# Nanobody design against Leptospira ribosomal protein bS16

The target is small ribosomal subunit protein bS16 from Leptospira.

Target sequence: MVKIRLQRTGAKNNPHYRVVAADARSPRDGKFIDILGHYHPAEVKSQTVLDKEKILGWLSKGAQPTGTVLNLIKHEGIWAEYKQSLKK

Starting nanobody, numbered sequentially along the chain: QVQLVETGGGLVQPGGSLRLSCAASGFSFRLYDMGWARQVPGKGLEWVSYINYRGNTKYQDSVKGRFTISRDNAKSTVYLQMNSLKPEDTAVYYCATGIDFRGGKPEFDSWGQGTQVTVSS

A model of the two together, with the target as the first chain:
């Protein structure tokens, strides 16, 4: 099963995250399949960068976003677009 | 899947210049850090330069001021401009995707096949 989750990067006092597609059995900060975005919670501008098309592709294949990733996807409007695609 | 193809290597005299190109495909290039490493004859693999997804650059001390890494996200291409080349720069140069830059050195993930650079009189 593939999850869409955060992978922690960056300095101890300035955390940065990658949004990744990864096998659910892989360690949180270990091997991943692809990078789908970046999340920098401490930044004022450009806090979140997401690849909408790749995220939609993974969601359509049954990938499961974690709670934090789901909030990011909702905030960026990607979840609404995904739900619209299901009405077809 | 990640594909990286290096070009631009060759034979050059000391003091000369070369520009390496790395054409990338199969991934969201604009979201990845990228870099260059080299396999020096008789030594192991050593990193050369690193560029993060936002365009910030890092260099090994021995190439600072002589080499410049850059990226073109529209062309999914990374470049390494190498000036003032020295015989000790002779190596096979590899393009790579970057995972992280911590502790003064990068961690690379996927690699190209490499291009030979020879600096000799």
């Amino acid at each position: 099963m593939v999850k869409i989750r955060l992978q922690r990067t960056g300095a101890k006092n300035n955390p940065h995250y990658r949004v990744v597609a990864a096998d659910a059995r892989s360690p949180r900060d270990g091997k991943f399949i692809d990078i789908l975005g970046h999340y920098h919670p401490a930044e004022v501008k450009s806090q979140t960068v997401l690849d909408k098309e790749k995220i939609l592709g993974w969601l359509s294949k049954g990938a499961q976003p974690t709670g934090t990733v789901l909030n990011l996807i909702k905030h960026e409007g990607i979840w609404a677009e995904y739900k619209q695609s299901l009405k077809k | 899947q990640v594909q990286l193809v290096e070009t631009g290597g060759g034979l050059v005299q000391p003091g000369g210049s070369l520009r390496l190109s790395c054409a990338a495909s199969g991934f969201s290039f604009r979201l990845y850090d990228m870099g260059w490493a080299r396999q020096v004859p008789g030594k192991g693999l050593e990193w050369v330069s690193y560029i993060n997804y936002r365009g910030n650059t890092k260099y090994q001390d021995s190439v600072k001021g002589r080499f410049t890494i850059s990226r073109d996200n529209a062309k999914s291409t990374v470049y390494l401009q190498m000036n003032s080349l020295k015989p000790e720069d002779t190596a096979v140069y590899y393009c790579a995707t970057g995972i992280d830059f911590r502790g003064g050195k990068p961690e690379f993930d996927s690699w190209g096949q490499g291009t030979q650079v020879t600096v000799s009189s």

All structures and binding effects described here are computational predictions, not laboratory measurements.

## Trial 1: p.Tyr53Ile

Replacing Tyr53 in the binder's CDR2 with isoleucine is predicted to diminish binding sharply relative to the incumbent, the best design so far, which here is the starting nanobody. The tyrosine lies against target His38 and hydrogen-bonds to target His40. Isoleucine has neither a flat ring nor a hydroxyl, and the variant cannot be placed reliably on the target. This histidine pair probably suits an aromatic neighbor.

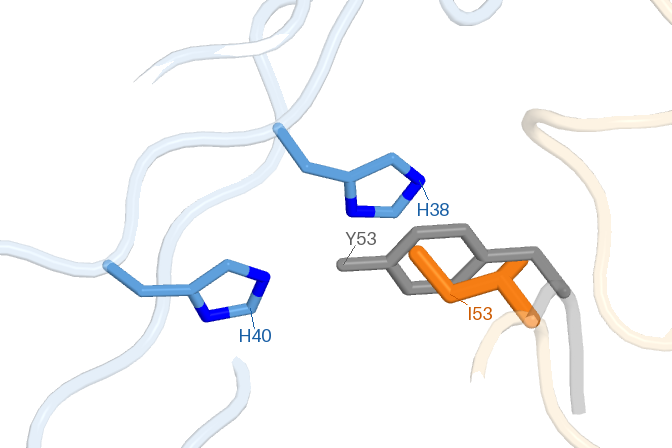
p.Tyr53Ile beside target His38 and His40, with the old side chain in gray, the new one in orange and target residues in blue. The close-ups each come from a single predicted structure, whose polar contacts are dashed; the text counts only contacts that most of the models share.

## Trial 2: p.Phe27Tyr/p.Tyr53Leu

This pair of replacements underperforms the incumbent by a wide margin in silico. Binder Phe27, in CDR1, only grazes target Asp34 and Lys54, while leucine at 53 again removes the ring beside target His38. No dependable binding arrangement emerges. Losing Tyr53 could be enough to explain this, given trial 1, but the effect of Tyr27 cannot be separated.

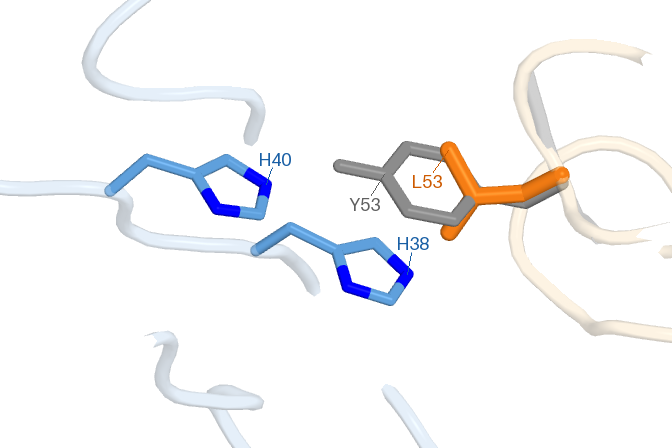
p.Tyr53Leu near target His38 and His40, with the variant superimposed on the incumbent's pose.

## Trial 3: p.Asp100Glu

Glutamate in place of the binder's CDR3 Asp100 leaves predicted binding essentially unchanged. The aspartate has no consistent partner, and the longer acid just brushes Thr9 in a target loop. Binder Ile99 also comes to rest against target Phe32. These additions bring no clear benefit, so Asp100 stays.

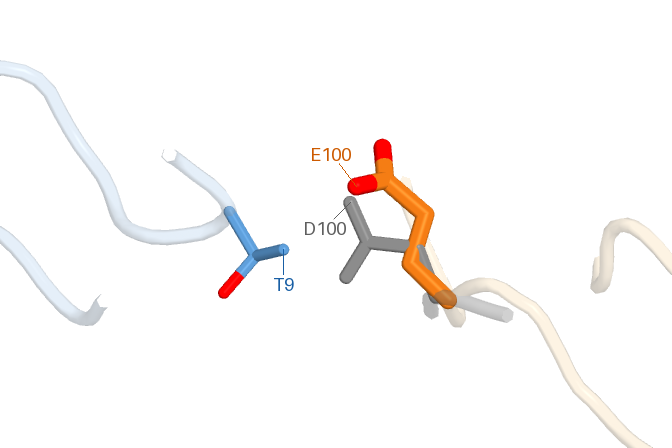
p.Asp100Glu and target Thr9.

## Trial 4: p.Asp100Trp

With tryptophan at the same position, the binder underperforms in silico. The large ring reaches target Gly30, where aspartate made no contact, and binder Asp33 gains a salt bridge with target Arg18. Both look favorable, so the contacts do not explain the loss. The replacement is dropped.

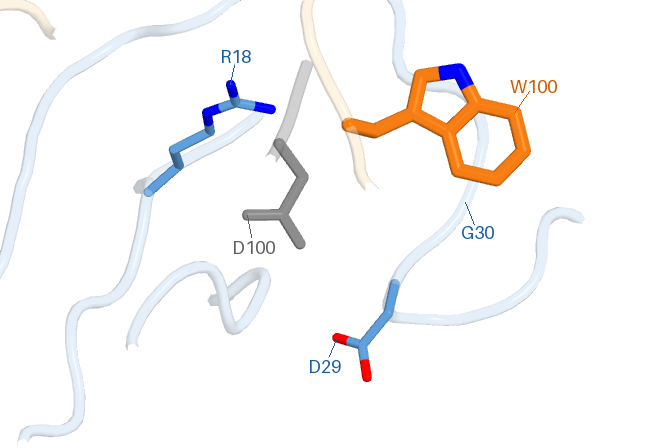
p.Asp100Trp near target Arg18, Asp29 and Gly30, with the old binder superimposed on the new pose.

## Trial 5: p.Phe27Gln

Glutamine at binder position 27 is predicted to diminish binding. Although Phe27 makes only glancing contact with target Asp34 and Lys54, its removal leaves the complex without a trustworthy pose. A phenylalanine here often supports the fold of CDR1, so a flexible polar side chain may unsettle the neighboring residues that engage the target.

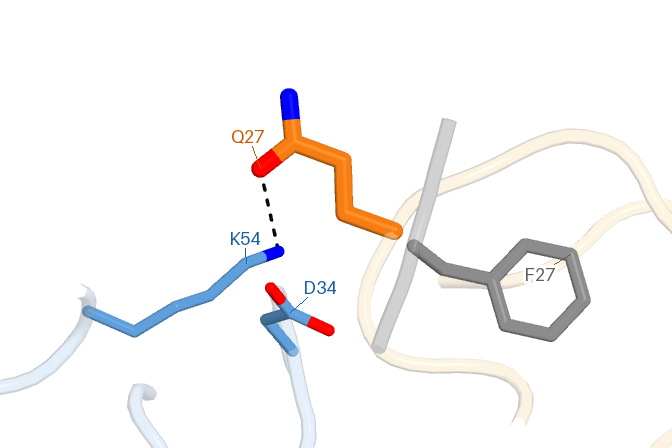
p.Phe27Gln near target Asp34 and Lys54.

## Trial 6: p.Asn56Thr

Exchanging Asn56 for threonine in the binder's CDR2 performs on a par with the incumbent in silico. Neither side chain makes lasting contact with the target, which fits the indifference to a swap of small polar residues. Asn56 is retained.

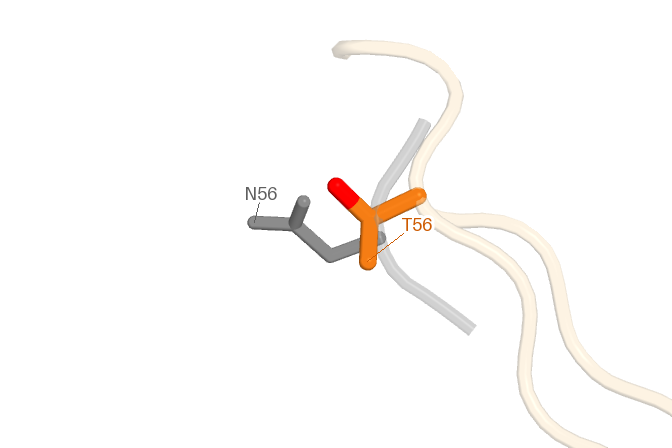
p.Asn56Thr, with no target residue close enough to be drawn.

## Trial 7: p.Arg30Tyr/p.Asp100Tyr

Introducing these two tyrosines makes little difference to predicted binding. In the binder's CDR1, Arg30 skims target Val49, Leu50 and Asp51, and Tyr30 makes similarly light contact with Val49 and Asp51. Tyr100 settles against target Gly30 and Lys31. Two salt bridges also appear, from binder Asp33 to target Arg18 and from binder Asp109 to target Lys31.

As in trial 4, extra contacts in this region do not yield a better design, although the two replacements could be offsetting each other. Neither is kept.

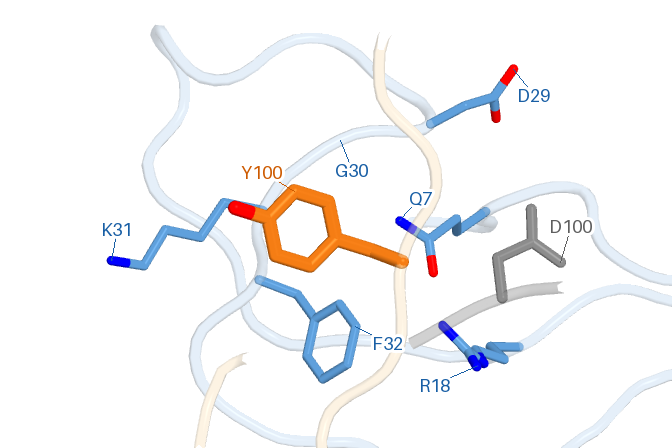
p.Asp100Tyr near target Arg18, Gly30, Lys31 and Phe32, with the old binder superimposed on the new pose.

## Trial 8: p.Tyr32Asn/p.Tyr53Leu

A steep fall in predicted binding follows this double replacement. Binder Tyr32, in CDR1, hydrogen-bonds to target Asp34 and to the backbone of Ile35, and also presses against Ile35. Asparagine can form hydrogen bonds but is much shorter and lacks the ring. With Tyr53 also gone from beside target His38 and His40, the binder finds no convincing position. Either loss might be responsible.

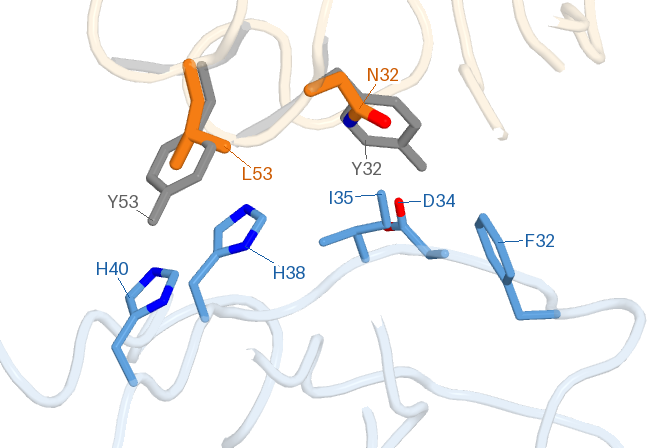
p.Tyr32Asn/p.Tyr53Leu near target Asp34, Ile35, His38 and His40, with the variant superimposed on the incumbent's pose.

## Trial 9: p.Tyr32Glu

Glutamate at binder position 32 underperforms badly in silico. This single change is enough to make the pose uncertain. It takes away the aromatic surface that covers target Ile35 and puts a negative charge where tyrosine bonded to target Asp34. Lost packing is a likely cause, perhaps compounded by repulsion between the two acids.

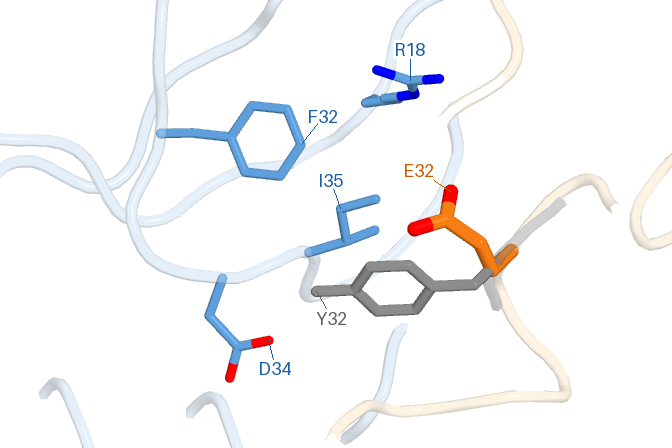
p.Tyr32Glu among target Arg18, Phe32, Asp34 and Ile35.

## Trial 10: p.Leu31Asn/p.Tyr32Asn

Two adjacent asparagines in CDR1 are predicted to diminish binding greatly. Binder Leu31 lies along the target strand from Ile35 to His38 and forms a hydrogen bond to His38 through its own backbone. Asparagine could in principle keep that bond, but it is a poor substitute for leucine's nonpolar surface. The variant has no reliable placement. Because Tyr32 is removed too, the trial does not establish how much Leu31 matters alone.

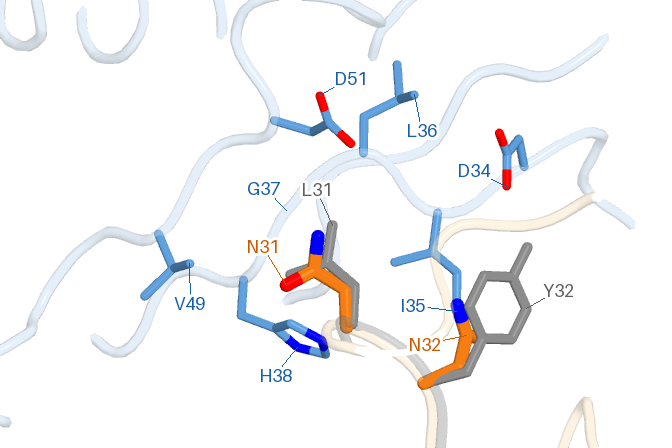
p.Leu31Asn/p.Tyr32Asn along target Asp34 to His38, with the variant superimposed on the incumbent's pose.

## Trial 11: p.Ser28Thr

Threonine in place of the binder's CDR1 Ser28 outperforms the incumbent in silico. Serine hydrogen-bonds to target Asp51. Threonine instead bonds to target Asp34 through both its side chain and its backbone, and nestles against Lys54 on a target helix. Binder Arg30 now forms a salt bridge with Asp51, and binder Arg102 gains a hydrogen bond to the backbone of target Thr9.

The added methyl group may supply packing while orienting the hydroxyl toward Asp34, leaving Asp51 available to the arginine. This variant becomes the incumbent.

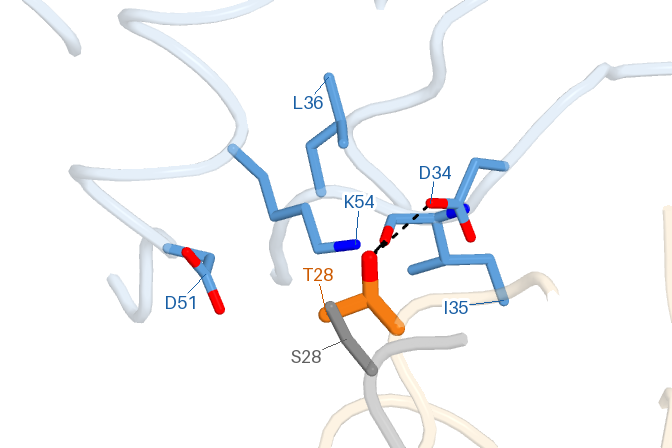
p.Ser28Thr among target Asp34, Ile35, Leu36, Asp51 and Lys54.

## Trial 12: p.Gly98Ala/p.Ile99Leu

Together, these CDR3 replacements are predicted to boost binding beyond that of the Thr28 incumbent. Binder Gly98 lightly touches target Arg18, whereas Ala98 has no persistent target contact. Leu99 preserves the hydrogen bond that the Ile99 backbone makes to Arg18 and adds nonpolar contact with target Phe32. The bond from binder Arg102 to target Thr9 disappears.

Leucine may fit the phenylalanine ring better, and alanine may steady the loop, but neither is tested alone. Both are carried forward with Thr28 in the new incumbent.

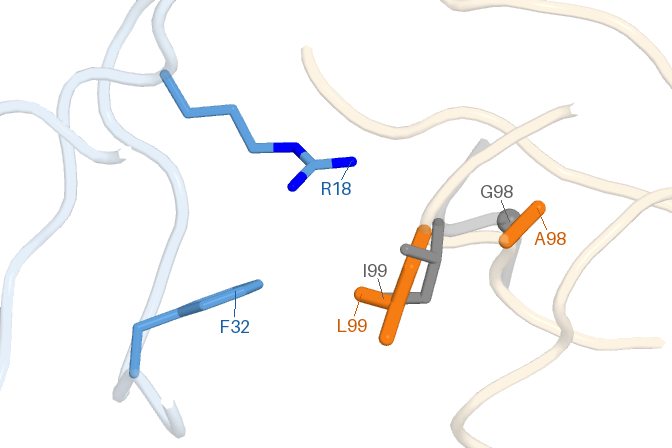
p.Gly98Ala/p.Ile99Leu beside target Arg18 and Phe32.

## Trial 13: p.Thr28Tyr

Tyrosine at binder position 28 underperforms the new incumbent heavily in silico. In that design, Thr28 hydrogen-bonds to target Asp34 and the Ile35 backbone while fitting against Asp51 and Lys54. Tyrosine retains a hydroxyl but carries it much farther out, on a bulky ring that this snug site probably cannot accommodate. No credible pose remains, and Thr28 stays.

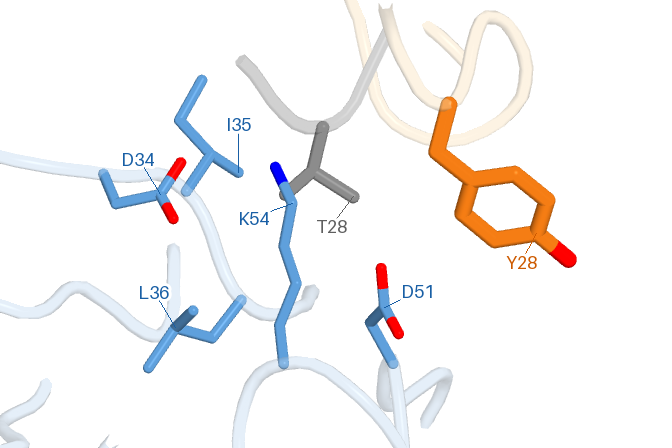
p.Thr28Tyr among target Asp34, Ile35, Leu36, Asp51 and Lys54.

## Trial 14: p.Tyr32Leu

Changing binder Tyr32 to leucine is predicted to diminish binding severely. The incumbent's tyrosine contacts target Phe32 and Ile35 and hydrogen-bonds to Asp34 and the Ile35 backbone. Leucine keeps only a faint contact with Ile35. Elsewhere, binder Phe27 moves against target Phe32 and Asp34, the Ala98 backbone bonds to target Arg18, and Thr28 loses its packing with target Lys54.

These rearrangements do not compensate. Alongside the polar replacements at 32, the result suggests that the site needs tyrosine's combination of ring, reach and hydrogen bonding.

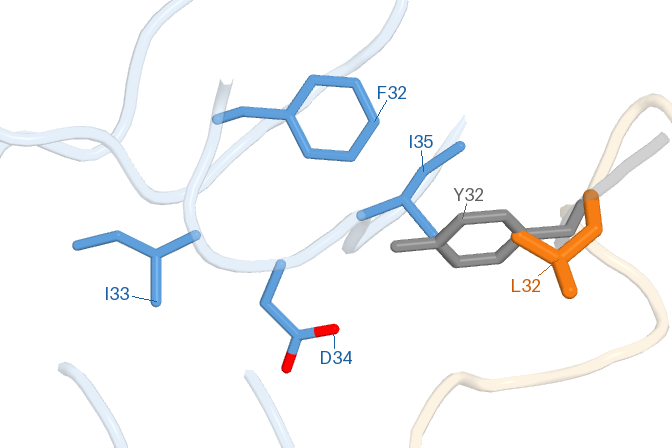
p.Tyr32Leu beside target Phe32, Ile33, Asp34 and Ile35.

## Trial 15: p.Thr28Val

Valine at binder position 28 falls far short of the incumbent in silico. It has nearly the same shape as threonine, with a methyl in place of the hydroxyl, yet the binder no longer adopts a well-defined pose. Shape alone therefore seems insufficient. The likely problem is that a nonpolar group cannot sustain the side-chain hydrogen bonding around target Asp34 and Ile35.

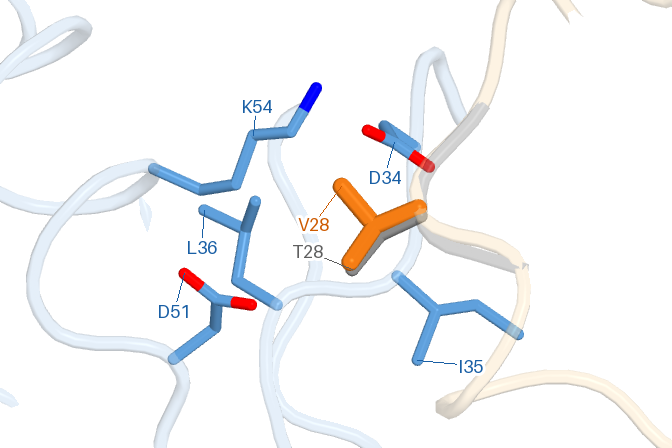
p.Thr28Val among target Asp34, Ile35, Asp51 and Lys54, with the variant superimposed on the incumbent's pose.

## Trial 16: p.Ala98Gly/p.Asp100Gly

Placing glycine at both CDR3 positions is predicted to diminish binding substantially. Binder residue 98 has no stable target contact in either form, and residue 100 merely trades a slight touch of target Thr9 for one of Arg18.

The larger changes lie in CDR1. Binder Thr28 loses its hydrogen bonds to target Asp34 and Ile35 and bonds to Asp51 instead, as the original serine did. Binder Arg30 gains a bond to the backbone of target Leu50, and Leu31 gains contact with target Gly37. A more flexible CDR3 may let the binder shift, although the two replacements cannot be judged separately. Neither is adopted.

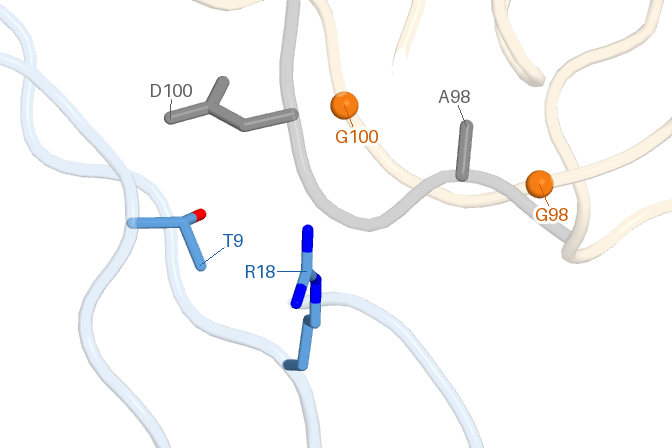
p.Ala98Gly/p.Asp100Gly near target Thr9 and Arg18.

## The resulting design

The best design overall is the incumbent from trial 12, carrying p.Ser28Thr/p.Gly98Ala/p.Ile99Leu. It far outperforms the starting nanobody in silico, and its interface is predicted with confidence.

Final sequence: QVQLVETGGGLVQPGGSLRLSCAASGFTFRLYDMGWARQVPGKGLEWVSYINYRGNTKYQDSVKGRFTISRDNAKSTVYLQMNSLKPEDTAVYYCATALDFRGGKPEFDSWGQGTQVTVSS

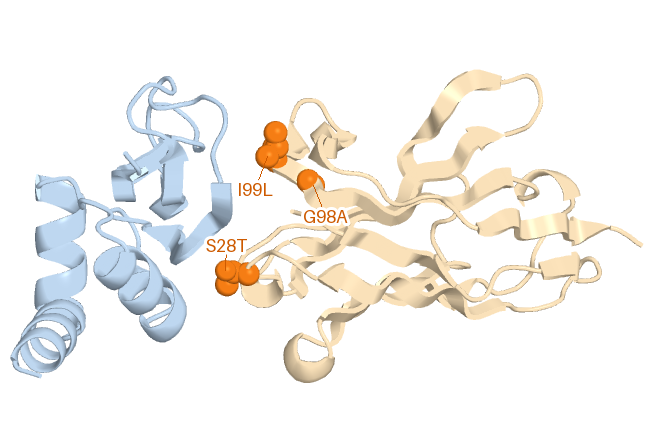
The whole final complex, with the target in pale blue, the binder in pale orange and the side chains that differ from the start as orange spheres.

## What the predictions favor against bS16

The predictions favor a binder whose CDR1 lies along the target strand around Asp34 to His38. Binder position 28 needs a small side chain with a hydroxyl, with threonine preferred over serine. Position 32 needs tyrosine, which combines hydrogen bonds to target Asp34 and Ile35 with packing against Phe32 and Ile35. Binder Leu31 covers the strand and Arg30 pairs with target Asp51, though neither is varied alone. Phe27 is worth preserving despite its slight contact.

In CDR2, the predictions favor keeping the Tyr53 ring against target His38. Binder Arg54, never varied, forms a salt bridge with target Glu43 and bonds to the Ser46 backbone. In CDR3, Ala98 and Leu99 are favored as a pair, with leucine against target Phe32 and its backbone bonded to Arg18.

The replacements to avoid, on this computed evidence, are bulky or nonpolar residues at binder position 28, non-aromatic residues at 32 or 53, glutamine at 27, tryptophan at 100, and glycines at both 98 and 100. Added contacts from position 100 bring no predicted gain in these trials, while keeping the CDR1 hydrogen bonds to target Asp34 and Ile35 appears to matter much more.